Client: A tryptophan sits on a helix of my target, amid a site that mixes hydrophobic and charged side chains. The protein is an antibiotic biosynthesis monooxygenase from Flavobacteriia, possibly just one domain of it.

The target sequence is: MTTKVITRLVHLQITIDRCADFEAFVGPRMGRIAAQPGCLGVRLLHGQPGHYFTVSEWVEEKDLEAYRDSSLFAEIWPTVKPWFAAKAEAWTTTQIPF

My starting minibinder, 63 residues long, is: STLADVYFEMYFGDEEEEDGETLLEKAIDALEDARDMLESGEMTEKGYRKFVRKVYRYLRENQ

In silico complex, binder last:
């Protein structure tokens, strides 16, 4: 059975007064996320004020799980979570072919 | 160092002694936080089980 590429979507709402801190912390670390085993790419997107999205792609779900168990994730998540204005939302998806 | 280890130290790493009611309140907050992270997918099932085990052990040893 061929494993399907995974797209992980994360939506974060960051308090307005911490958005500069968020970007300054996460931005330089994006390359390290992109370098994780099985990562095919990652983007950090900004929408309306305080609204950020990450879109990442992985060879398979176990690669995403390994990232979430990594020291890199353990550096990032606890640092940014206190800045959340709302609970994080995230979805693990696969592409529907057409 | 995994997410479970980092959060355990964040909640319980202070070596100051606390009374039992304050410790229980911290433990409840910590377990709720971990449950939220499990549900949102930031903490893996293995990480969550490790964290829960660490919290209950800590409560036993500090009562």
């Amino acid at each position: 059975m061929t494993t399907k590429v995974i797209t992980r979507l994360v939506h974060l709402q960051i308090t307005i007064d911490r958005c500069a801190d968020f970007e300054a912390f996460v931005g330089p670390r994006m390359g390290r996320i992109a370098a994780q085993p099985g990562c095919l790419g990652v983007r950090l997107l900004h929408g309306q004020p305080g609204h950020y999205f990450t879109v990442s792609e992985w060879v398979e779900e176990k690669d995403l799980e390994a990232y979430r168990d990594s020291s890199l994730f353990a550096e990032i998540w606890p640092t940014v979570k206190p800045w959340f204005a709302a609970k994080a939302e995230a979805w693990t998806t696969t592409q529907i072919p057409f | 160092s995994t997410l479970a280890d980092v959060y355990f130290e964040m909640y319980f790493g202070d070596e100051e002694e606390e009374d039992g009611e304050t410790l229980l309140e911290k433990a409840i907050d910590a377990l709720e936080d971990a449950r939220d992270m499990l549900e949102s997918g930031e903490m893996t099932e293995k990480g969550y089980r490790k964290f829960v085990r660490k919290v209950y052990r800590y409560l036993r040893e500090n009562q």

How do they meet?

Consultant: The structures and binding effects here are all computed rather than measured, and may be mistaken. Your tryptophan is target W77. On the binder's first helix, L3, V6 and Y7 gather around target P78. On its second, D33, D36 and M37 face target K81 and K87. The binder loop that follows sets E42 against target F73 and W77, with G41 and T44 near target R68 and D69. Each trial changes the baseline, meaning the best binder so far.

Client: Binder S1, at the tip of the chain, only grazes target S70, S71 and A74. Is the binder predicted to bind better with S1P?

Consultant: Yes, better in the prediction, so S1P enters the baseline. Proline grazes the same residues, while binder L3 trades its contact with target A74 for one with W77. Proline may steady the start of the helix and subtly reseat it.

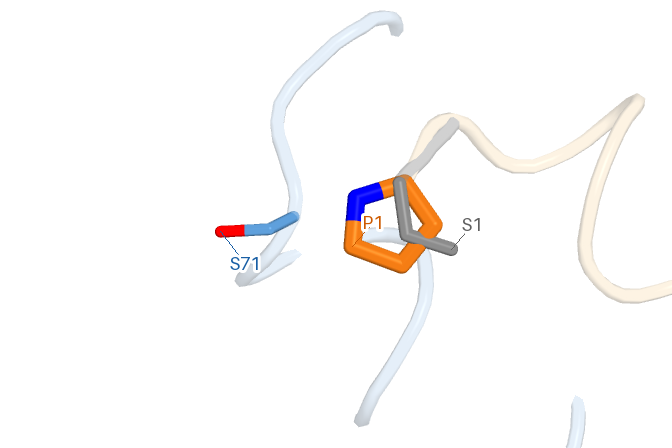
S1P beside target S71, with the old side chain gray, the new one orange and the target's residues blue. In every panel, a dashed line is a polar contact in that particular model; a bond that most other predictions lack is treated as absent in the text.

Client: Binder D36, on the second helix, forms a salt bridge with target K87. Is D36K expected to hurt binding?

Consultant: Yes, it hurts predicted binding badly, and D36 stays. The variant has no reliable placement on the target. A plausible cause is that reversing the charge turns an attraction into repulsion between lysines.

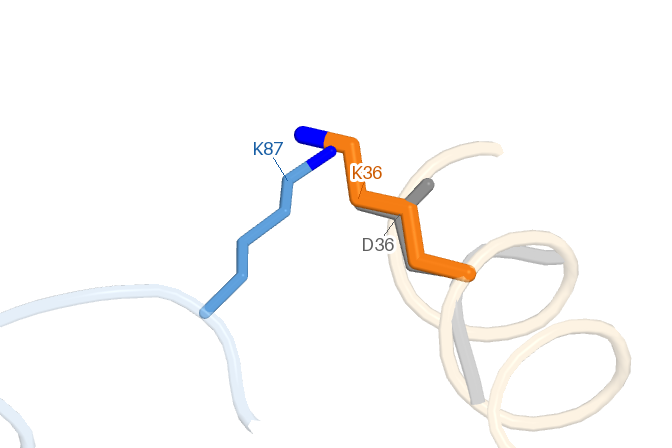
D36K laid onto the earlier design's pose, with target K87.

Client: Binder V6, on the first helix, rests against target P78. Does the V6Y variant show enhanced predicted affinity over the baseline?

Consultant: No, it is predicted to be greatly diminished, so valine remains. No convincing bound arrangement emerges. Tyrosine's ring may be too bulky for the space between the binder and target helices.

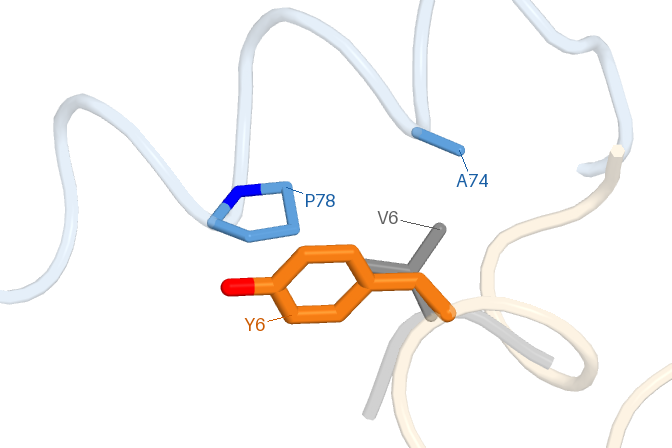
V6Y with target A74 and P78.

Client: Binder L3, a turn earlier, nestles among target F73, W77 and P78. What's L3A likely to do to binding?

Consultant: Likely diminish it severely, according to the prediction, and the baseline keeps leucine. Where this variant would sit is uncertain. Alanine's lone methyl group probably cannot cover the hydrophobic rings that leucine reaches.

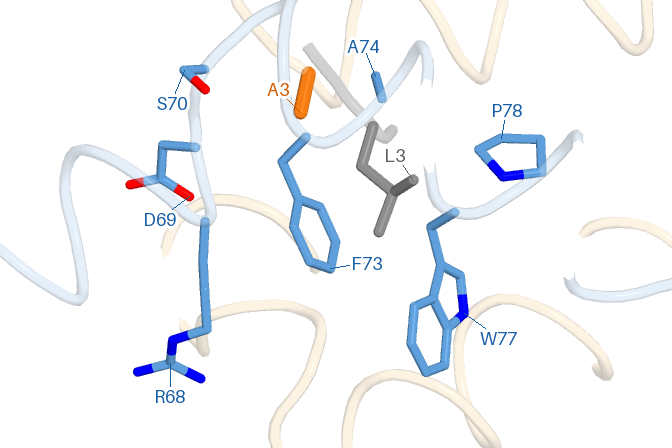
L3A with target residues including F73, A74, W77 and P78.

Client: Binder K46, on the third helix, makes only glancing contact with target D69. Is predicted binding lost with K46Q?

Consultant: Yes, computed binding declines, so K46 is retained. Glutamine also skims D69, and binder L3 and V6 gain contact with target A74. Those contacts don't explain the decline, though lysine may offer a longer-range attraction to the aspartate.

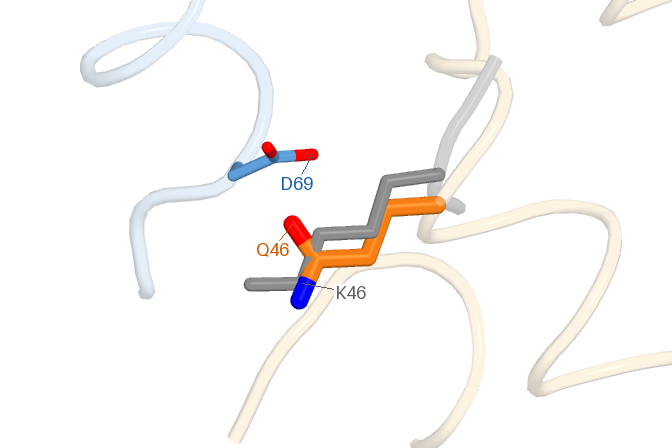
K46Q with target D69.

Client: Binder Y7, on the first helix, leans on target P78. Should we expect better binding with Y7P?

Consultant: No, the prediction is far worse, and the change is dropped. The binder finds no dependable position. Proline removes the aromatic ring and cannot donate a backbone hydrogen bond, which is probably much more disruptive within a helix than at the chain's tip.

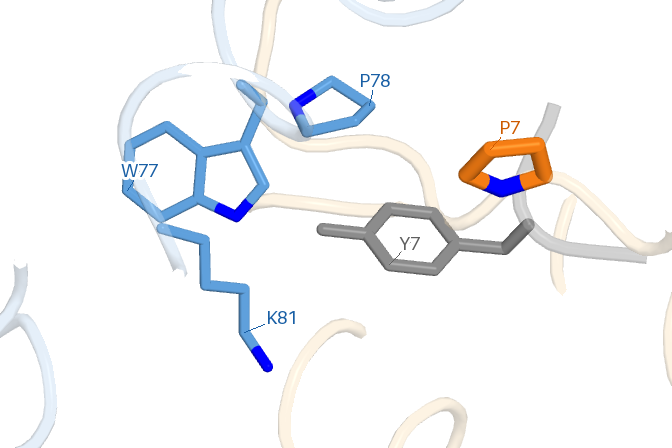
Y7P laid onto the earlier design's pose, with target W77, P78 and K81.

Client: In the baseline, binder loop residue E42 has a salt bridge to target R8 and lies against F73 and W77. Does E42F hurt modelled binding?

Consultant: No, it is predicted to help, and E42F joins S1P in the baseline. The salt bridge goes, but the ring keeps target F73 and W77 and adds V10, A88, E89 and A90. A backbone hydrogen bond to target R8 also passes from binder S40 to G41. This largely nonpolar pocket seems to suit an aromatic ring better than a carboxylate, which is costly to take out of water.

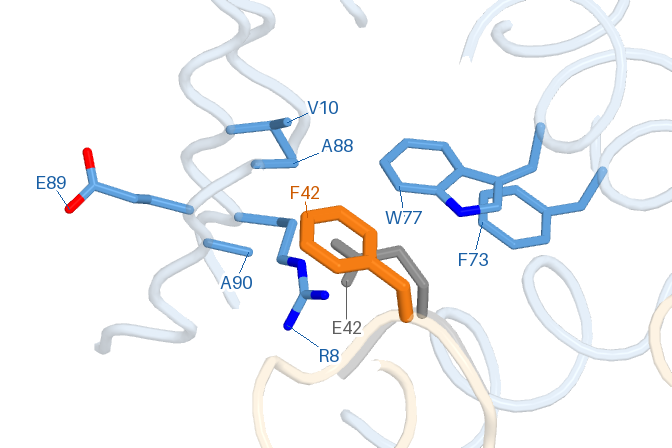
E42F with target R8, V10, F73, W77, A88, E89 and A90.

Client: Back at binder V6, which contacts target P78, does the V6A variant show enhanced computed affinity over the baseline?

Consultant: No, computed affinity is sharply diminished, so V6 stays. Alanine scarcely reaches target A74 and P78. Binder L3 loses target W77 while binder Y7 and M37 gain it, M37 leaves target K81, and binder S40 regains its backbone hydrogen bond to target R8. With tyrosine and alanine both faring poorly, this position appears to need something close to valine's size.

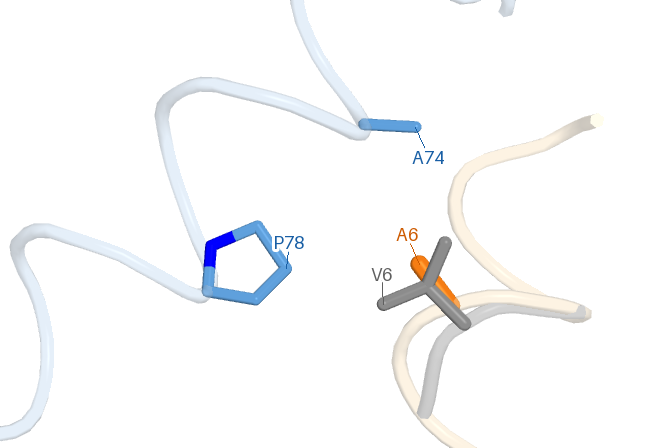
V6A with target A74 and P78.

Client: Binder Y7 contacts target P78, binder D33 pairs with target K81, and binder M43, in the loop, brushes target R68. What's Y7F+D33K+M43Y likely to do to binding?

Consultant: The prediction is a steep fall, and none of these changes is kept. There is no trustworthy pose to inspect. Placing a lysine opposite target K81 is a reasonable suspect, but this trial cannot separate the three effects.

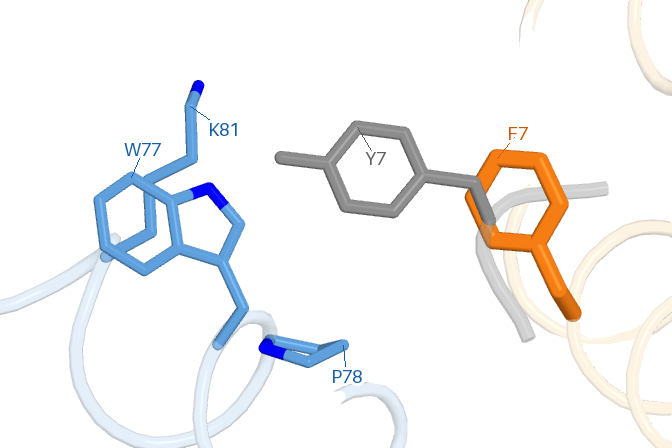
Y7F, from the combined variant laid onto the earlier design's pose, with target W77, P78 and K81.

Client: Binder M37, on the second helix, lies against target K81. Is modelled binding lost with M37V?

Consultant: Yes, it declines in the prediction, leaving the baseline as it is. Valine touches target W77 instead of K81, and binder Y7 loses target P78. The shorter side chain may be unable to engage the lysine, and its branching near the backbone is less favorable in a helix.

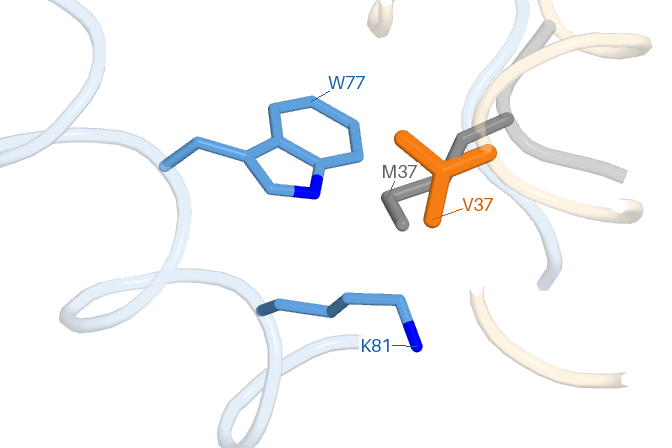
M37V with target W77 and K81.

Client: Binder M10, on the first helix, only just reaches target P78. Is the binder predicted to bind better with M10I?

Consultant: Yes, predicted binding is better, and M10I is carried forward. Isoleucine touches P78 just as lightly, so the contacts offer no explanation. Its lower flexibility might help organize this edge of the interface.

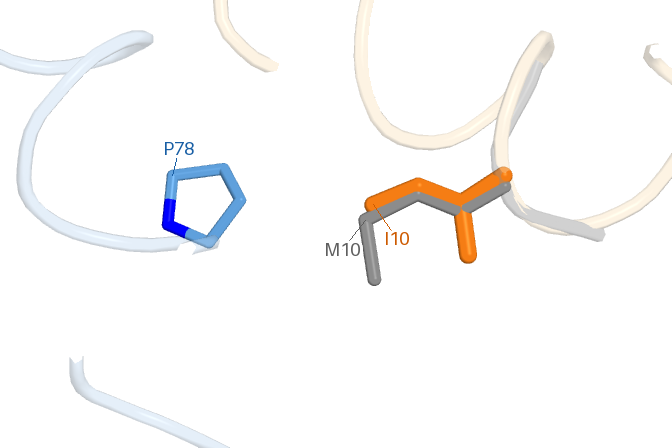
M10I with target P78.

Client: Binder M43 has that faint contact with target R68. Is M43Q expected to hurt binding?

Consultant: Yes, the predicted harm is large, so methionine stays. The variant cannot be placed with confidence. So slight a contact hardly accounts for that; perhaps methionine supports the binder's own loop in a way that polar glutamine cannot.

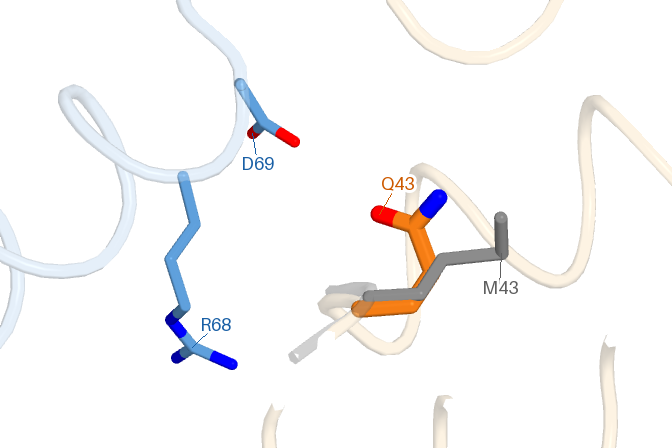
M43Q laid onto the earlier design's pose, with target R68 and D69.

Client: On the binder's second helix, D33 forms a salt bridge with target K81, M37 rests on that same lysine, and L38 has no consistent target contact. Does D33E+M37N+L38F show enhanced predicted affinity over the baseline?

Consultant: Yes, enhanced in the prediction, and all three enter the baseline. Binder E33 keeps the salt bridge and also lies along K81, N37 hydrogen-bonds to target W77 and K81, and F38 still makes no steady contact. Binder D36 gains salt bridges to target K81 and K87, and binder Y7 gains target W77. A richer polar network around K81 may be the reason, though no single change can take the credit.

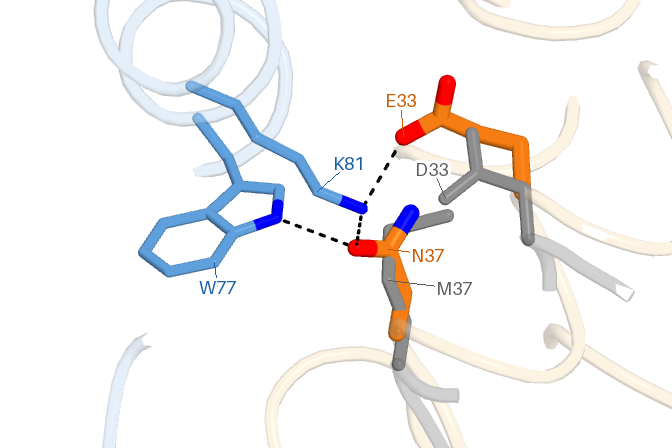
M37N and D33E with target W77 and K81.

Client: Binder S40, at the end of the second helix, skims target A88 and A90. What's S40Y likely to do to binding?

Consultant: Likely diminish it, by the prediction, so serine remains. Tyrosine settles against target K87, but binder F42 loses target E89. The added bulk may disturb the neighboring ring's fit by more than the new contact repays.

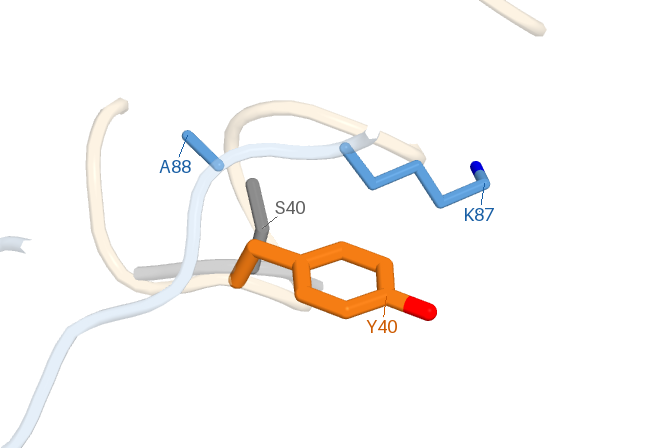
S40Y with target K87 and A88.

Client: Binder F42 sits among target V10, F73, W77, A88, E89 and A90. Is predicted binding lost with F42Y?

Consultant: Yes, computed binding declines steeply, and F42 is kept. Tyrosine hydrogen-bonds to the backbone of target E89 but no longer packs against that residue or V10. The pocket probably has little room for a hydroxyl, so even a new hydrogen bond fails to offset the poorer fit.

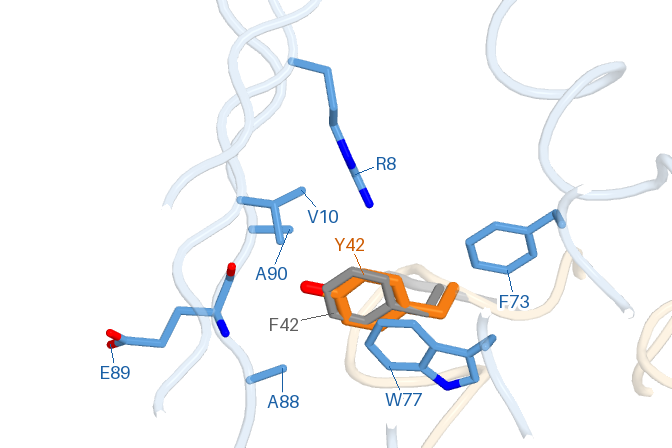
F42Y with target R8, V10, F73, W77, A88, E89 and A90.

Client: Binder N37 hydrogen-bonds to target W77 and K81, binder G41 makes backbone hydrogen bonds to target R8 and R68, and binder F42 occupies that pocket. Should we expect better binding with N37F+G41A+F42M?

Consultant: No, the prediction is much worse, and the baseline stands. Binder F37 touches the same partners without the hydrogen bonds, A41 keeps the backbone bonds, and M42 reaches only target F73, W77 and A90. Packing also disappears between binder V6 and target A74, binder Y7 and target W77, and binder E33 and target K81. Lost polar bonds and a less filled pocket could both matter, but their shares are unknown.

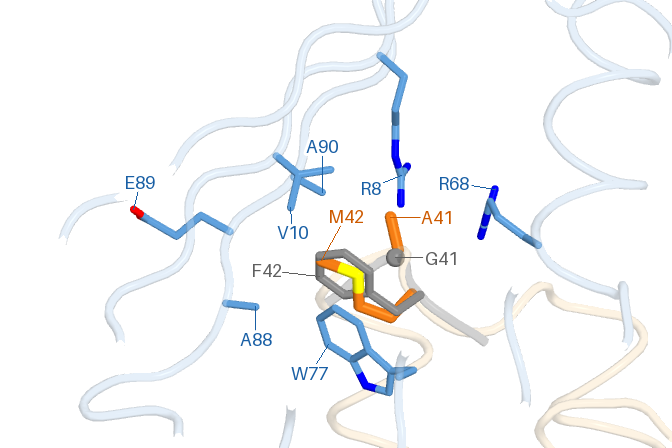
F42M and G41A with target residues including R8, V10, R68, W77 and A90.

Client: Binder Y7 now lies against both target W77 and P78. Does Y7E hurt modelled binding?

Consultant: Yes, it is predicted to hurt, so tyrosine stays. Glutamate keeps P78 but loses W77, while binder I10 gains firmer contact with target P78. A charged side chain is probably a poorer cover for these rings than an aromatic one.

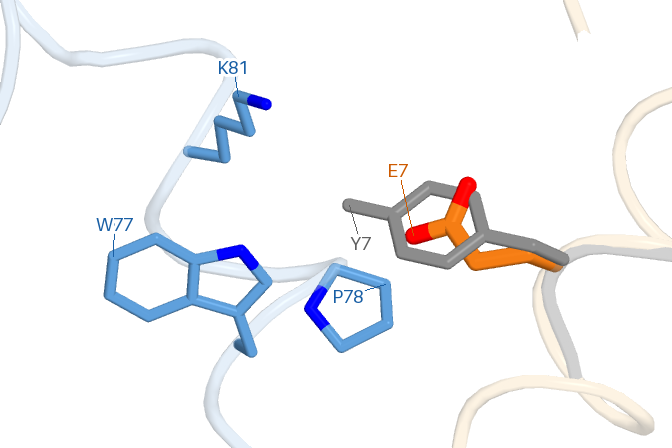
Y7E with target W77, P78 and K81.

Client: Binder G41 has its backbone hydrogen bonds to target R8 and R68. Does G41A alone show enhanced computed affinity over the baseline?

Consultant: No, computed affinity is diminished, and glycine is retained. Both bonds survive, so the contacts leave the result unexplained. The loop may need a backbone bend that glycine adopts more easily than alanine.

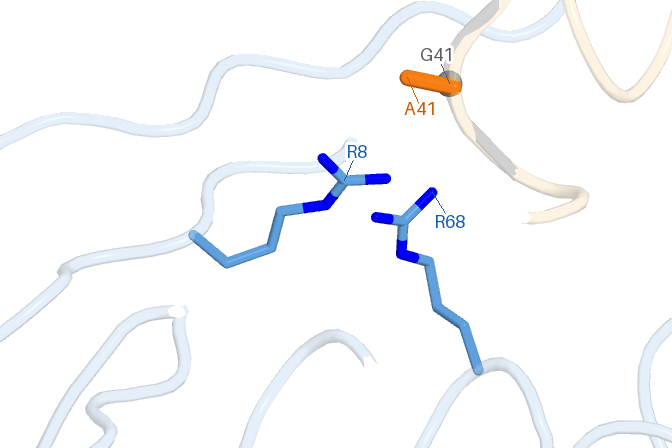
G41A with target R8 and R68.

Client: Binder E33 runs alongside target K81 and forms a salt bridge with it. What's E33M likely to do to binding?

Consultant: It is predicted to diminish it, so E33 stays. Methionine makes only slight contact with K81. That suggests the negative charge holds this pair together, and a long side chain alone is not enough.

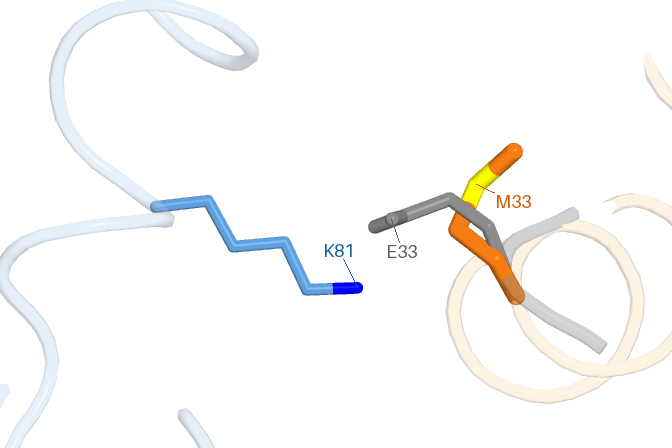
E33M with target K81.

Client: Which design comes out best overall?

Consultant: The one carrying S1P+M10I+D33E+M37N+L38F+E42F. It is predicted to bind far better than the starting design, and its interface is modelled with confidence.

Its sequence is: PTLADVYFEIYFGDEEEEDGETLLEKAIDALEEARDNFESGFMTEKGYRKFVRKVYRYLRENQ

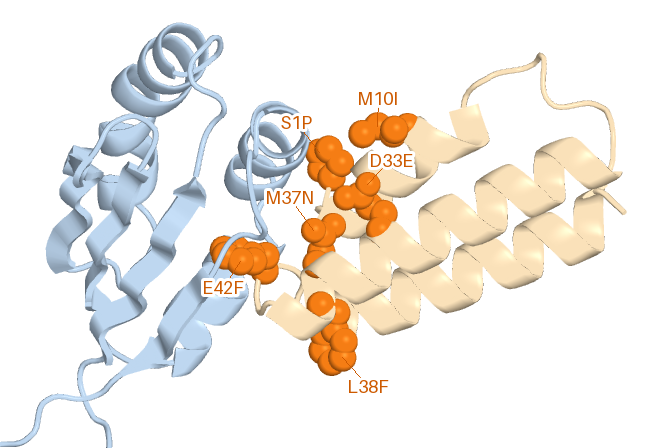
The whole final complex, with the target pale blue, the binder pale orange and the side chains that differ from the start as orange spheres.

Client: What does this target want from a binder, then?

Consultant: The predictions favor closely fitted hydrophobic cover for target F73, W77 and P78. In the binder's loop, that means phenylalanine at 42, reaching toward target V10 and A90, in preference to glutamate or even tyrosine. On the binder's first helix, it means leucine's reach at 3, valine's moderate size at 6 and tyrosine's ring at 7.

Around that patch, they favor polar partners. Acidic binder residues at 33 and 36 meet target K81 and K87, and asparagine at binder 37 bonds to target W77 and K81, though its benefit is seen only in combination. Glycine at binder 41 presents its backbone to target R8 and R68. Binder T44 contacts target R68 and D69, but no trial tests it. At the binder's margins, P1, I10, M43 and K46 are preferred despite little direct contact.

The predictions argue against positive charge facing the target's lysines, proline within the first helix, trimming binder 3 or 6 to alanine, and extra bulk at binder 6, 40, 41 or 42, even when that bulk brings a new contact.